Student: What is the target, and where does the binder sit?

Tutor: It is toxin FitB from Cyanobacteriota. The site spans strand edges, neighbouring helices and loops, including the C-terminal tail.

Student: The target sequence is: MTSINLSVITIEEIYYGLTAKPNSRIQNWFEIFLTTHCKIFPITSEIAKSAGELRGILKTQGKPRSQADILIAATAKIHSMTLVTRNIKDFEGCGISTLNPFI

The starting minibinder, our first reference, is: QLKFPEGSKFPVRGVLPPKSEVLDEKIKKLYQAFFMLLYVADIADDDDPEAIKLIDEYMEIIDEILQ

In silico complex, binder last:
């Protein structure tokens, strides 16, 4: 049985987009999709600690990343997950597996 | 067949399958449809008939695979 794993950060991104550019058909579909097909991963204390450490290391290396990206990366690391993303270069150096599904 | 503009910011960063998940063609199609649905919703005009059609098609793909 396949489900879609989402970080709470990704949920925030989706609702930001749907609030900034309302589309009731998509929002209605997404509400059902989220409750029926998704597994949602919160930012725990362990993930926050891992993210802070990683973000600090990357800054000292001259490779700063956004807080949101690092929180997602830490979630993937803690739970042994792959980040399936269009933007794999943005996660280089984060110590996680990535895959671009369009390649 | 939509193309992402070079250097464009995608509206979501991604999804997080477990490393053990087999990423066969059906699962890749699932993730592609999910990303494309959100991308079209972000960039297209609300009343563009081609965008409405694409959004509906991506919703159907997702619902069929996860059914």

Tutor: Mutations are always in the binder, and the partners they touch belong to the target. All structures and binding outcomes here are computed, not measured.

Student: Consider F34I, D56L and L66S. Phe34 touches Leu6 and Phe33, Asp56 pairs with Arg25, and Leu66 touches Thr2, Ile4, Phe33 and His37. Do they raise, lower or preserve binding?

Tutor: They lower it, by prediction. Ile34 and Leu56 hardly reach the target, and Ser66 keeps only His37. Losing hydrophobic cover and a salt bridge probably explains it.

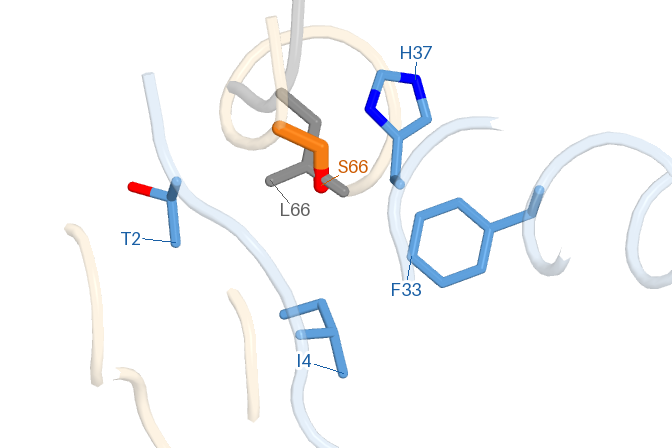
L66S near target Thr2, Ile4, Phe33 and His37, with the old side chain gray, the new orange and target residues blue. Each close-up shows one of several predicted models, with close polar atoms joined by dashes; the description keeps to bonds found in a majority of the models.

Student: Does binding get worse or better with L16E, L23F and F35M? Leu16 bonds to Asn5 and touches Ala76, Met81 and Leu83; Leu23 touches Leu99; Phe35 touches Val84, Pro101 and Phe102.

Tutor: Most likely neither, the model says, so the reference stays. Glu16 gives up those hydrophobic partners but bonds to Asn5 and Thr82, perhaps compensating. Phe23 and Met35 keep similar packing.

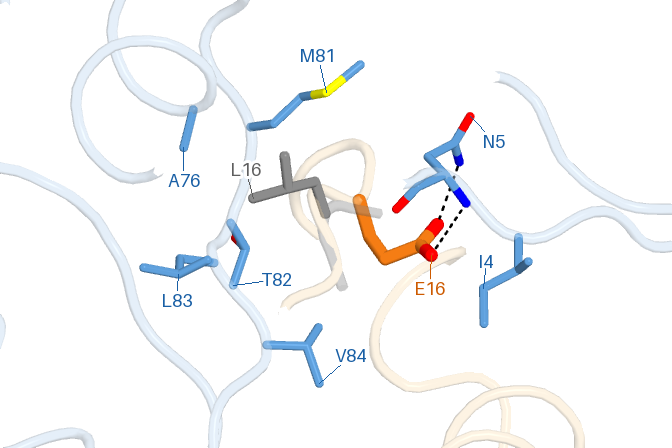
L16E near target Asn5, Met81, Thr82 and Leu83.

Student: How's binding affected by A44W and I62M? Ala44's backbone bonds to Lys21, and Ile62 rests on Trp29 and Phe33.

Tutor: Negatively, in the prediction. Both keep their partners, so local contacts don't explain it, though backbone bonds to Ser80 and Thr82 disappear elsewhere.

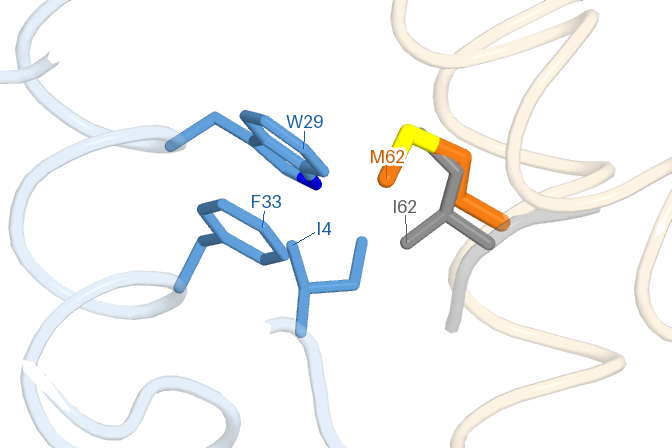
I62M near target Trp29 and Phe33.

Student: Is the effect of K28R, L37F and L38R on affinity positive, negative or null? Lys28 bonds to Ile103's backbone, Leu37 touches Trp29, and Leu38 touches Ile14.

Tutor: Negative, as modelled. Yet Arg28 adds a bond to Pro101, Phe37 reaches Ile26, and Arg38 pairs with Glu13. Placing a charge against hydrophobic Ile14 may outweigh those gains.

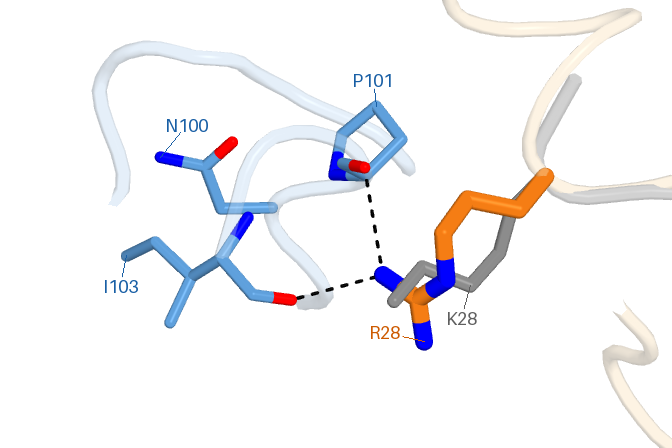
K28R near target Pro101 and Ile103.

Student: Pro17 touches Thr82 and Val84, Lys19 touches Ser80 and Met81, and their backbones bond to Thr82 and Ser80 respectively. If P17Y and K19E were the only differences from the reference, would binding remain the same?

Tutor: No, it is predicted to increase, and this mutant becomes the reference. Both backbone bonds persist and Glu19 reaches Ser97, but Tyr17 packs less, so the contacts give no clear reason.

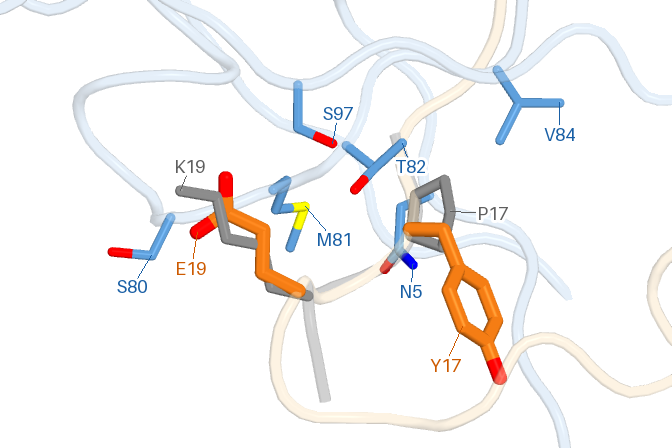
K19E and P17Y near target Ser80, Met81, Thr82 and Ser97.

Student: Tyr17 bonds to Thr82, and Phe34 lies against Phe33. Give a verdict on Y17L with F34V: tighter, looser or the same binding?

Tutor: Looser, by prediction. Leu17 keeps the bond and adds Val84, while Val34 only grazes Phe33. Shrinking position 34 is again a suspect.

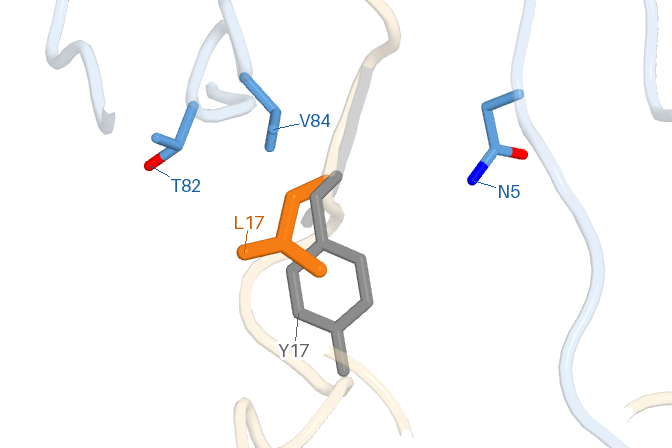
Y17L near target Thr82 and Val84.

Student: Consider R13E and Q32D. Arg13 forms salt bridges with target Glu13 and Asp69, and Gln32 bonds to Pro101's backbone. Do they raise, lower or preserve binding?

Tutor: They are expected to lower it. The new glutamate faces target Glu13, Asp69 and Asp90, where like charges probably repel. Asp32 also loses its hydrogen bond.

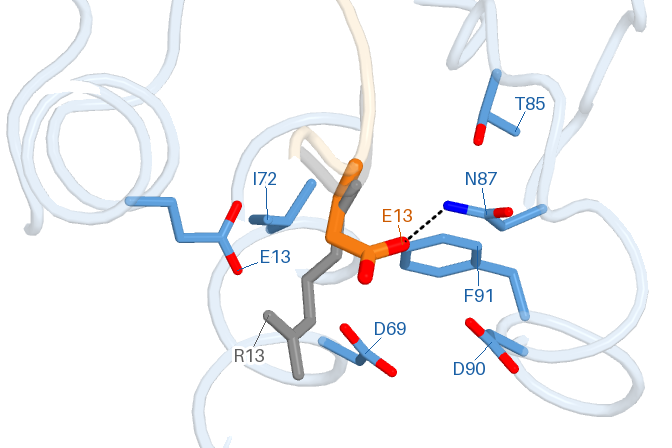
R13E near target Glu13, Asp69 and Asp90.

Student: Does binding get worse or better with F10H and P11A? Phe10 rests on Arg86 and Phe102, and Pro11 brushes Glu13.

Tutor: Most likely neither, by prediction, so we keep the reference. His10 only skims Arg86 and Ala11 stays marginal, suggesting these side chains contribute little.

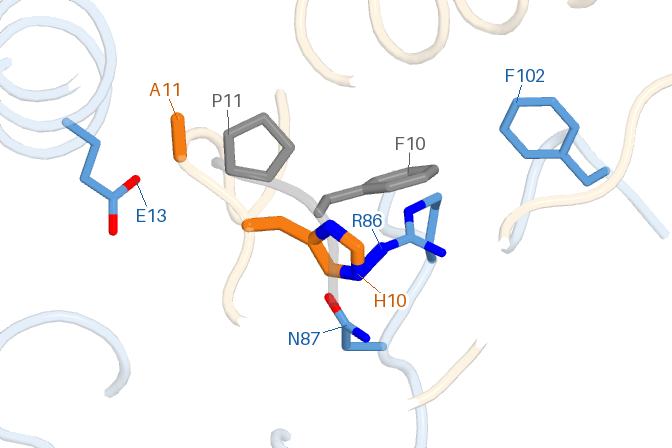
F10H and P11A near target Glu13, Arg86 and Phe102.

Student: How's binding affected by K28L, Y31I and L38F? Lys28 touches Pro101 and bonds to Ile103; Tyr31 touches Ile4, Val84 and Pro101; Leu38 touches Ile14.

Tutor: Positively, the model says, making this the reference. Leu28 and Ile31 keep Pro101, and Ile31 keeps Val84. Phe38 spans Ile14, Ile26 and Phe30, plausibly filling that hydrophobic patch better, though the three mutations share the credit.

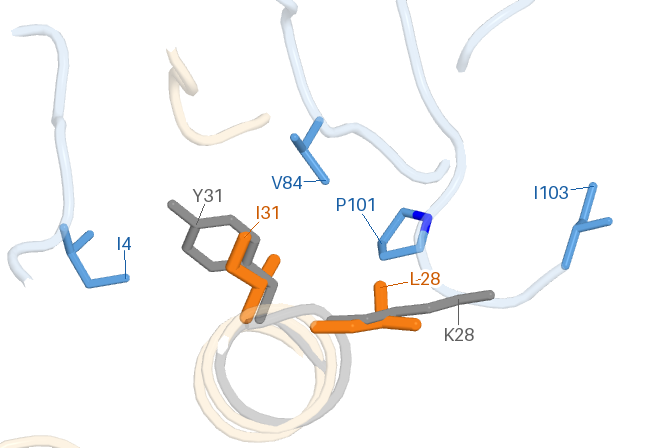
Y31I and K28L near target Val84, Pro101 and Ile103.

Student: Is the effect of S8A, R13P and M59I positive, negative or null? Ser8 bonds to Arg86, Arg13 pairs with Asp69 and Asp90, and Met59 touches Arg25, Ile26 and Trp29.

Tutor: Positive, as computed, so all three enter the reference. Ala8 bonds to Arg86 through its backbone, and Ile59 keeps Arg25 and Trp29. Pro13 trades salt bridges for packing against Thr10, Glu13 and Ile72, and may stiffen the loop.

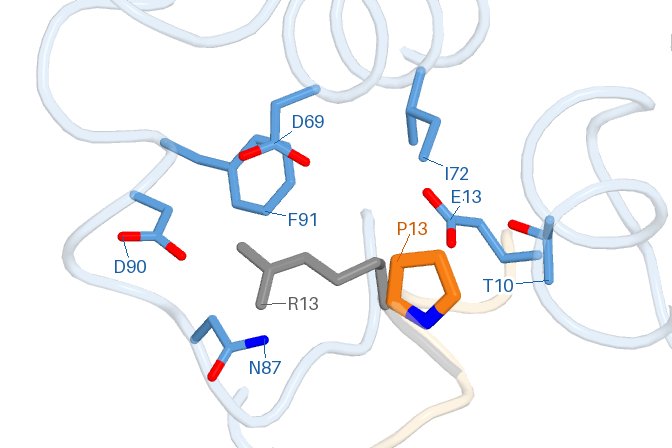
R13P near target Thr10, Glu13, Asp69 and Ile72.

Student: Gly14 bonds to Thr10, Val15 touches Leu6 and Val84, and Ile59 touches Arg25 and Trp29. With only G14N, V15I and I59Q, would binding remain the same?

Tutor: No, it is predicted to decrease. Asn14 adds a bond to Thr85, Ile15 shifts its packing to Ile4, and Gln59 bonds to Arg25's backbone. Bonds to Arg86 vanish elsewhere, so extra bulk may displace the loop.

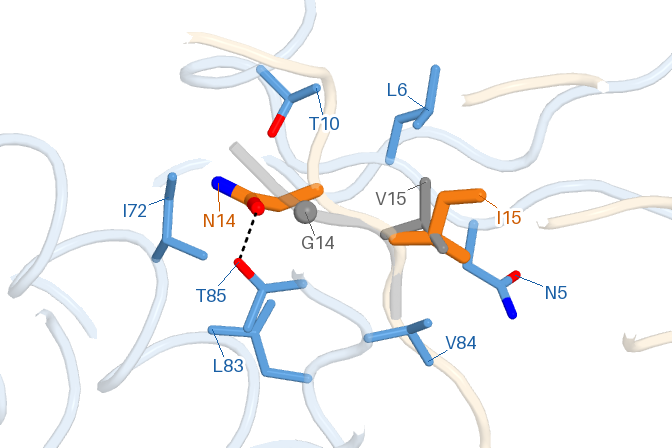
V15I and G14N near target Leu6, Thr10, Val84 and Thr85.

Student: Pro13 touches Thr10, Glu13 and Ile72; Ile31 touches Val84 and Pro101; Ile43 brushes Lys21. Give a verdict on P13Y, I31Y and I43D: tighter, looser or the same?

Tutor: Looser, in the model. Tyr13 bonds to Glu13 and Asp69, Tyr31 loses Pro101, and Asp43 stays peripheral. The new bonds perhaps cannot replace proline's rigidity and isoleucine's fit.

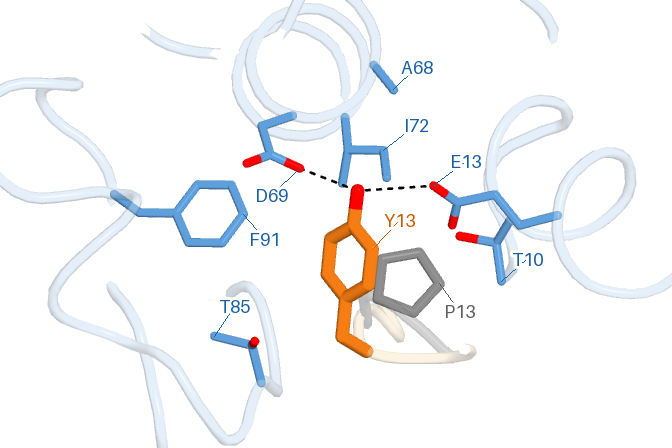
P13Y near target Glu13, Asp69, Ile72 and Phe91.

Student: Consider V12S, G14N and I59D. Val12 touches Ile14, Gly14 bonds to Thr10, and Ile59 touches Arg25 and Trp29. Do they raise, lower or preserve binding?

Tutor: They lower predicted binding. Ser12 leaves Ile14, Asn14 again bonds to Thr85, and Asp59 swaps packing for a bond to Trp29. Polar contacts seem poor substitutes here.

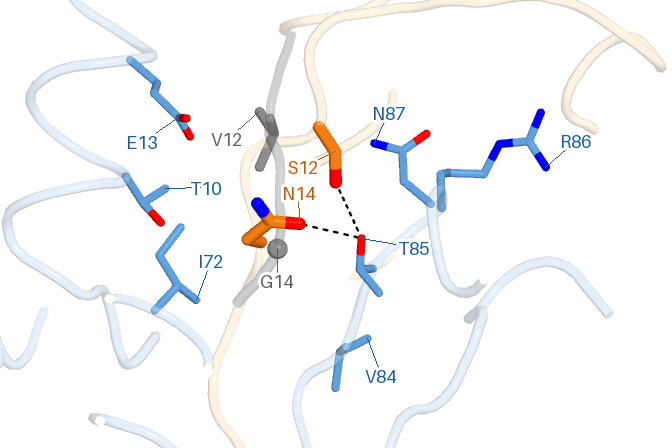
G14N and V12S near target Thr10, Thr85 and Arg86.

Student: Does binding get worse or better with A8D, V15Y and F34Y? Ala8 bonds to Arg86, Val15 touches Leu6 and Val84, and Phe34 now touches Leu6, Ile14, Trp29, Phe30 and Phe33.

Tutor: Worse, most likely, says the model. Asp8 loses its bond, Tyr15 exchanges Leu6 for Ile4, and Tyr34 keeps only Phe33. That nonpolar pocket may not accommodate a hydroxyl.

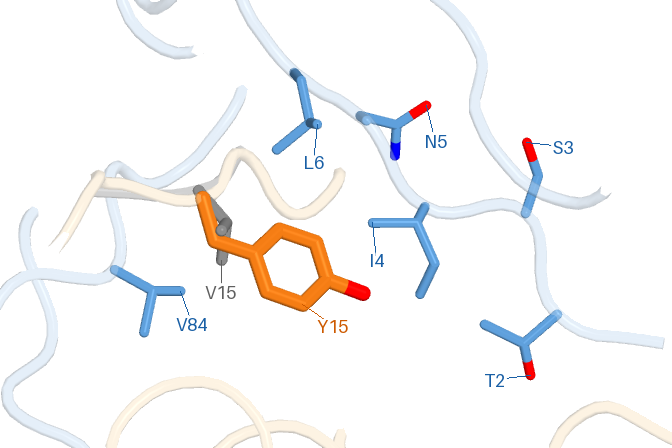
V15Y near target Ile4, Leu6 and Val84.

Student: How's binding affected by E19L, F38L and I62M? Glu19 bonds to Ser80 and touches Met81 and Ser97; Phe38 touches Ile14, Leu18, Ile26 and Phe30; Ile62 touches Trp29 and Phe33.

Tutor: Negatively, by prediction. Met62 keeps its partners, but Leu19 loses its own and Leu38 retains only Ile14. Either loss could be responsible.

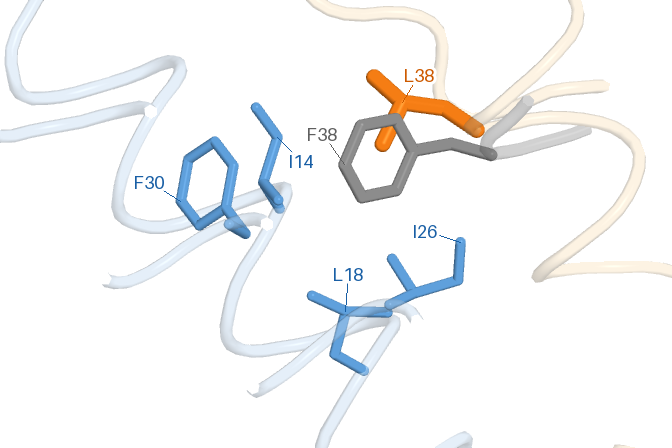
F38L near target Ile14, Leu18, Ile26 and Phe30.

Student: Is the effect of Q32N and F35Y positive, negative or null? Gln32 bonds to Pro101, and Phe35 touches Thr85 and Phe102.

Tutor: Negative, as computed. Asn32 keeps its contacts, and Tyr35 trades Thr85 for a bond to Val84's backbone. Several Arg86 contacts disappear elsewhere, possibly because the hydroxyl shifts the fit.

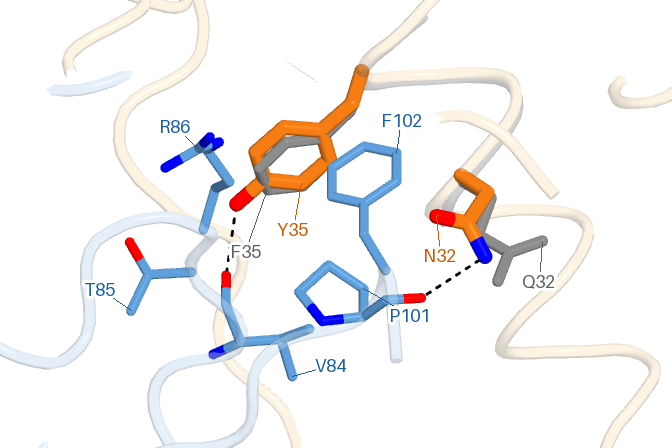
F35Y and Q32N near target Val84, Thr85, Pro101 and Phe102.

Student: Which design comes out best?

Tutor: The one carrying S8A, R13P, P17Y, K19E, K28L, Y31I, L38F and M59I. It is predicted to bind far better than the start, with a confidently modelled interface.

Its sequence is: QLKFPEGAKFPVPGVLYPESEVLDEKILKLIQAFFMLFYVADIADDDDPEAIKLIDEYIEIIDEILQ

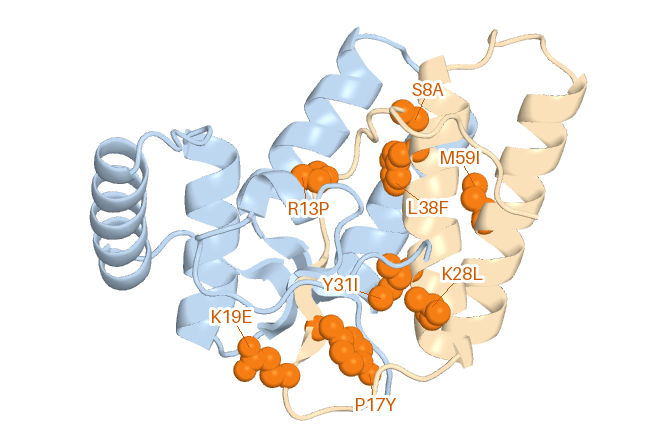
The final complex, with the target pale blue, the binder pale orange and side chains that differ from the start as orange spheres.

Student: So what does this target want?

Tutor: Mutations came in groups, so individual preferences are inferences. The predictions favor backbone pairing from binder positions 15 to 19 with target Asn5, Ser80, Thr82 and Val84, with Val15, Tyr17 and Glu19 in that stretch. Just before it, they favor compact Pro13 and Gly14 beside target Thr10.

On the binder's helices, they favor Phe34 and Phe38 in the hydrophobic patch around target Ile14, Phe30 and Phe33. Aliphatic side chains suit positions 28 and 31 against Pro101, and 59, 62 and 66 along Trp29, Phe33 and His37.

They disfavor an acid at binder position 13, asparagine at 14, larger residues at 15, smaller ones at 34 or 38, tyrosine at 34 or 35, methionine at 62, and polar replacements at 38, 59 or 66.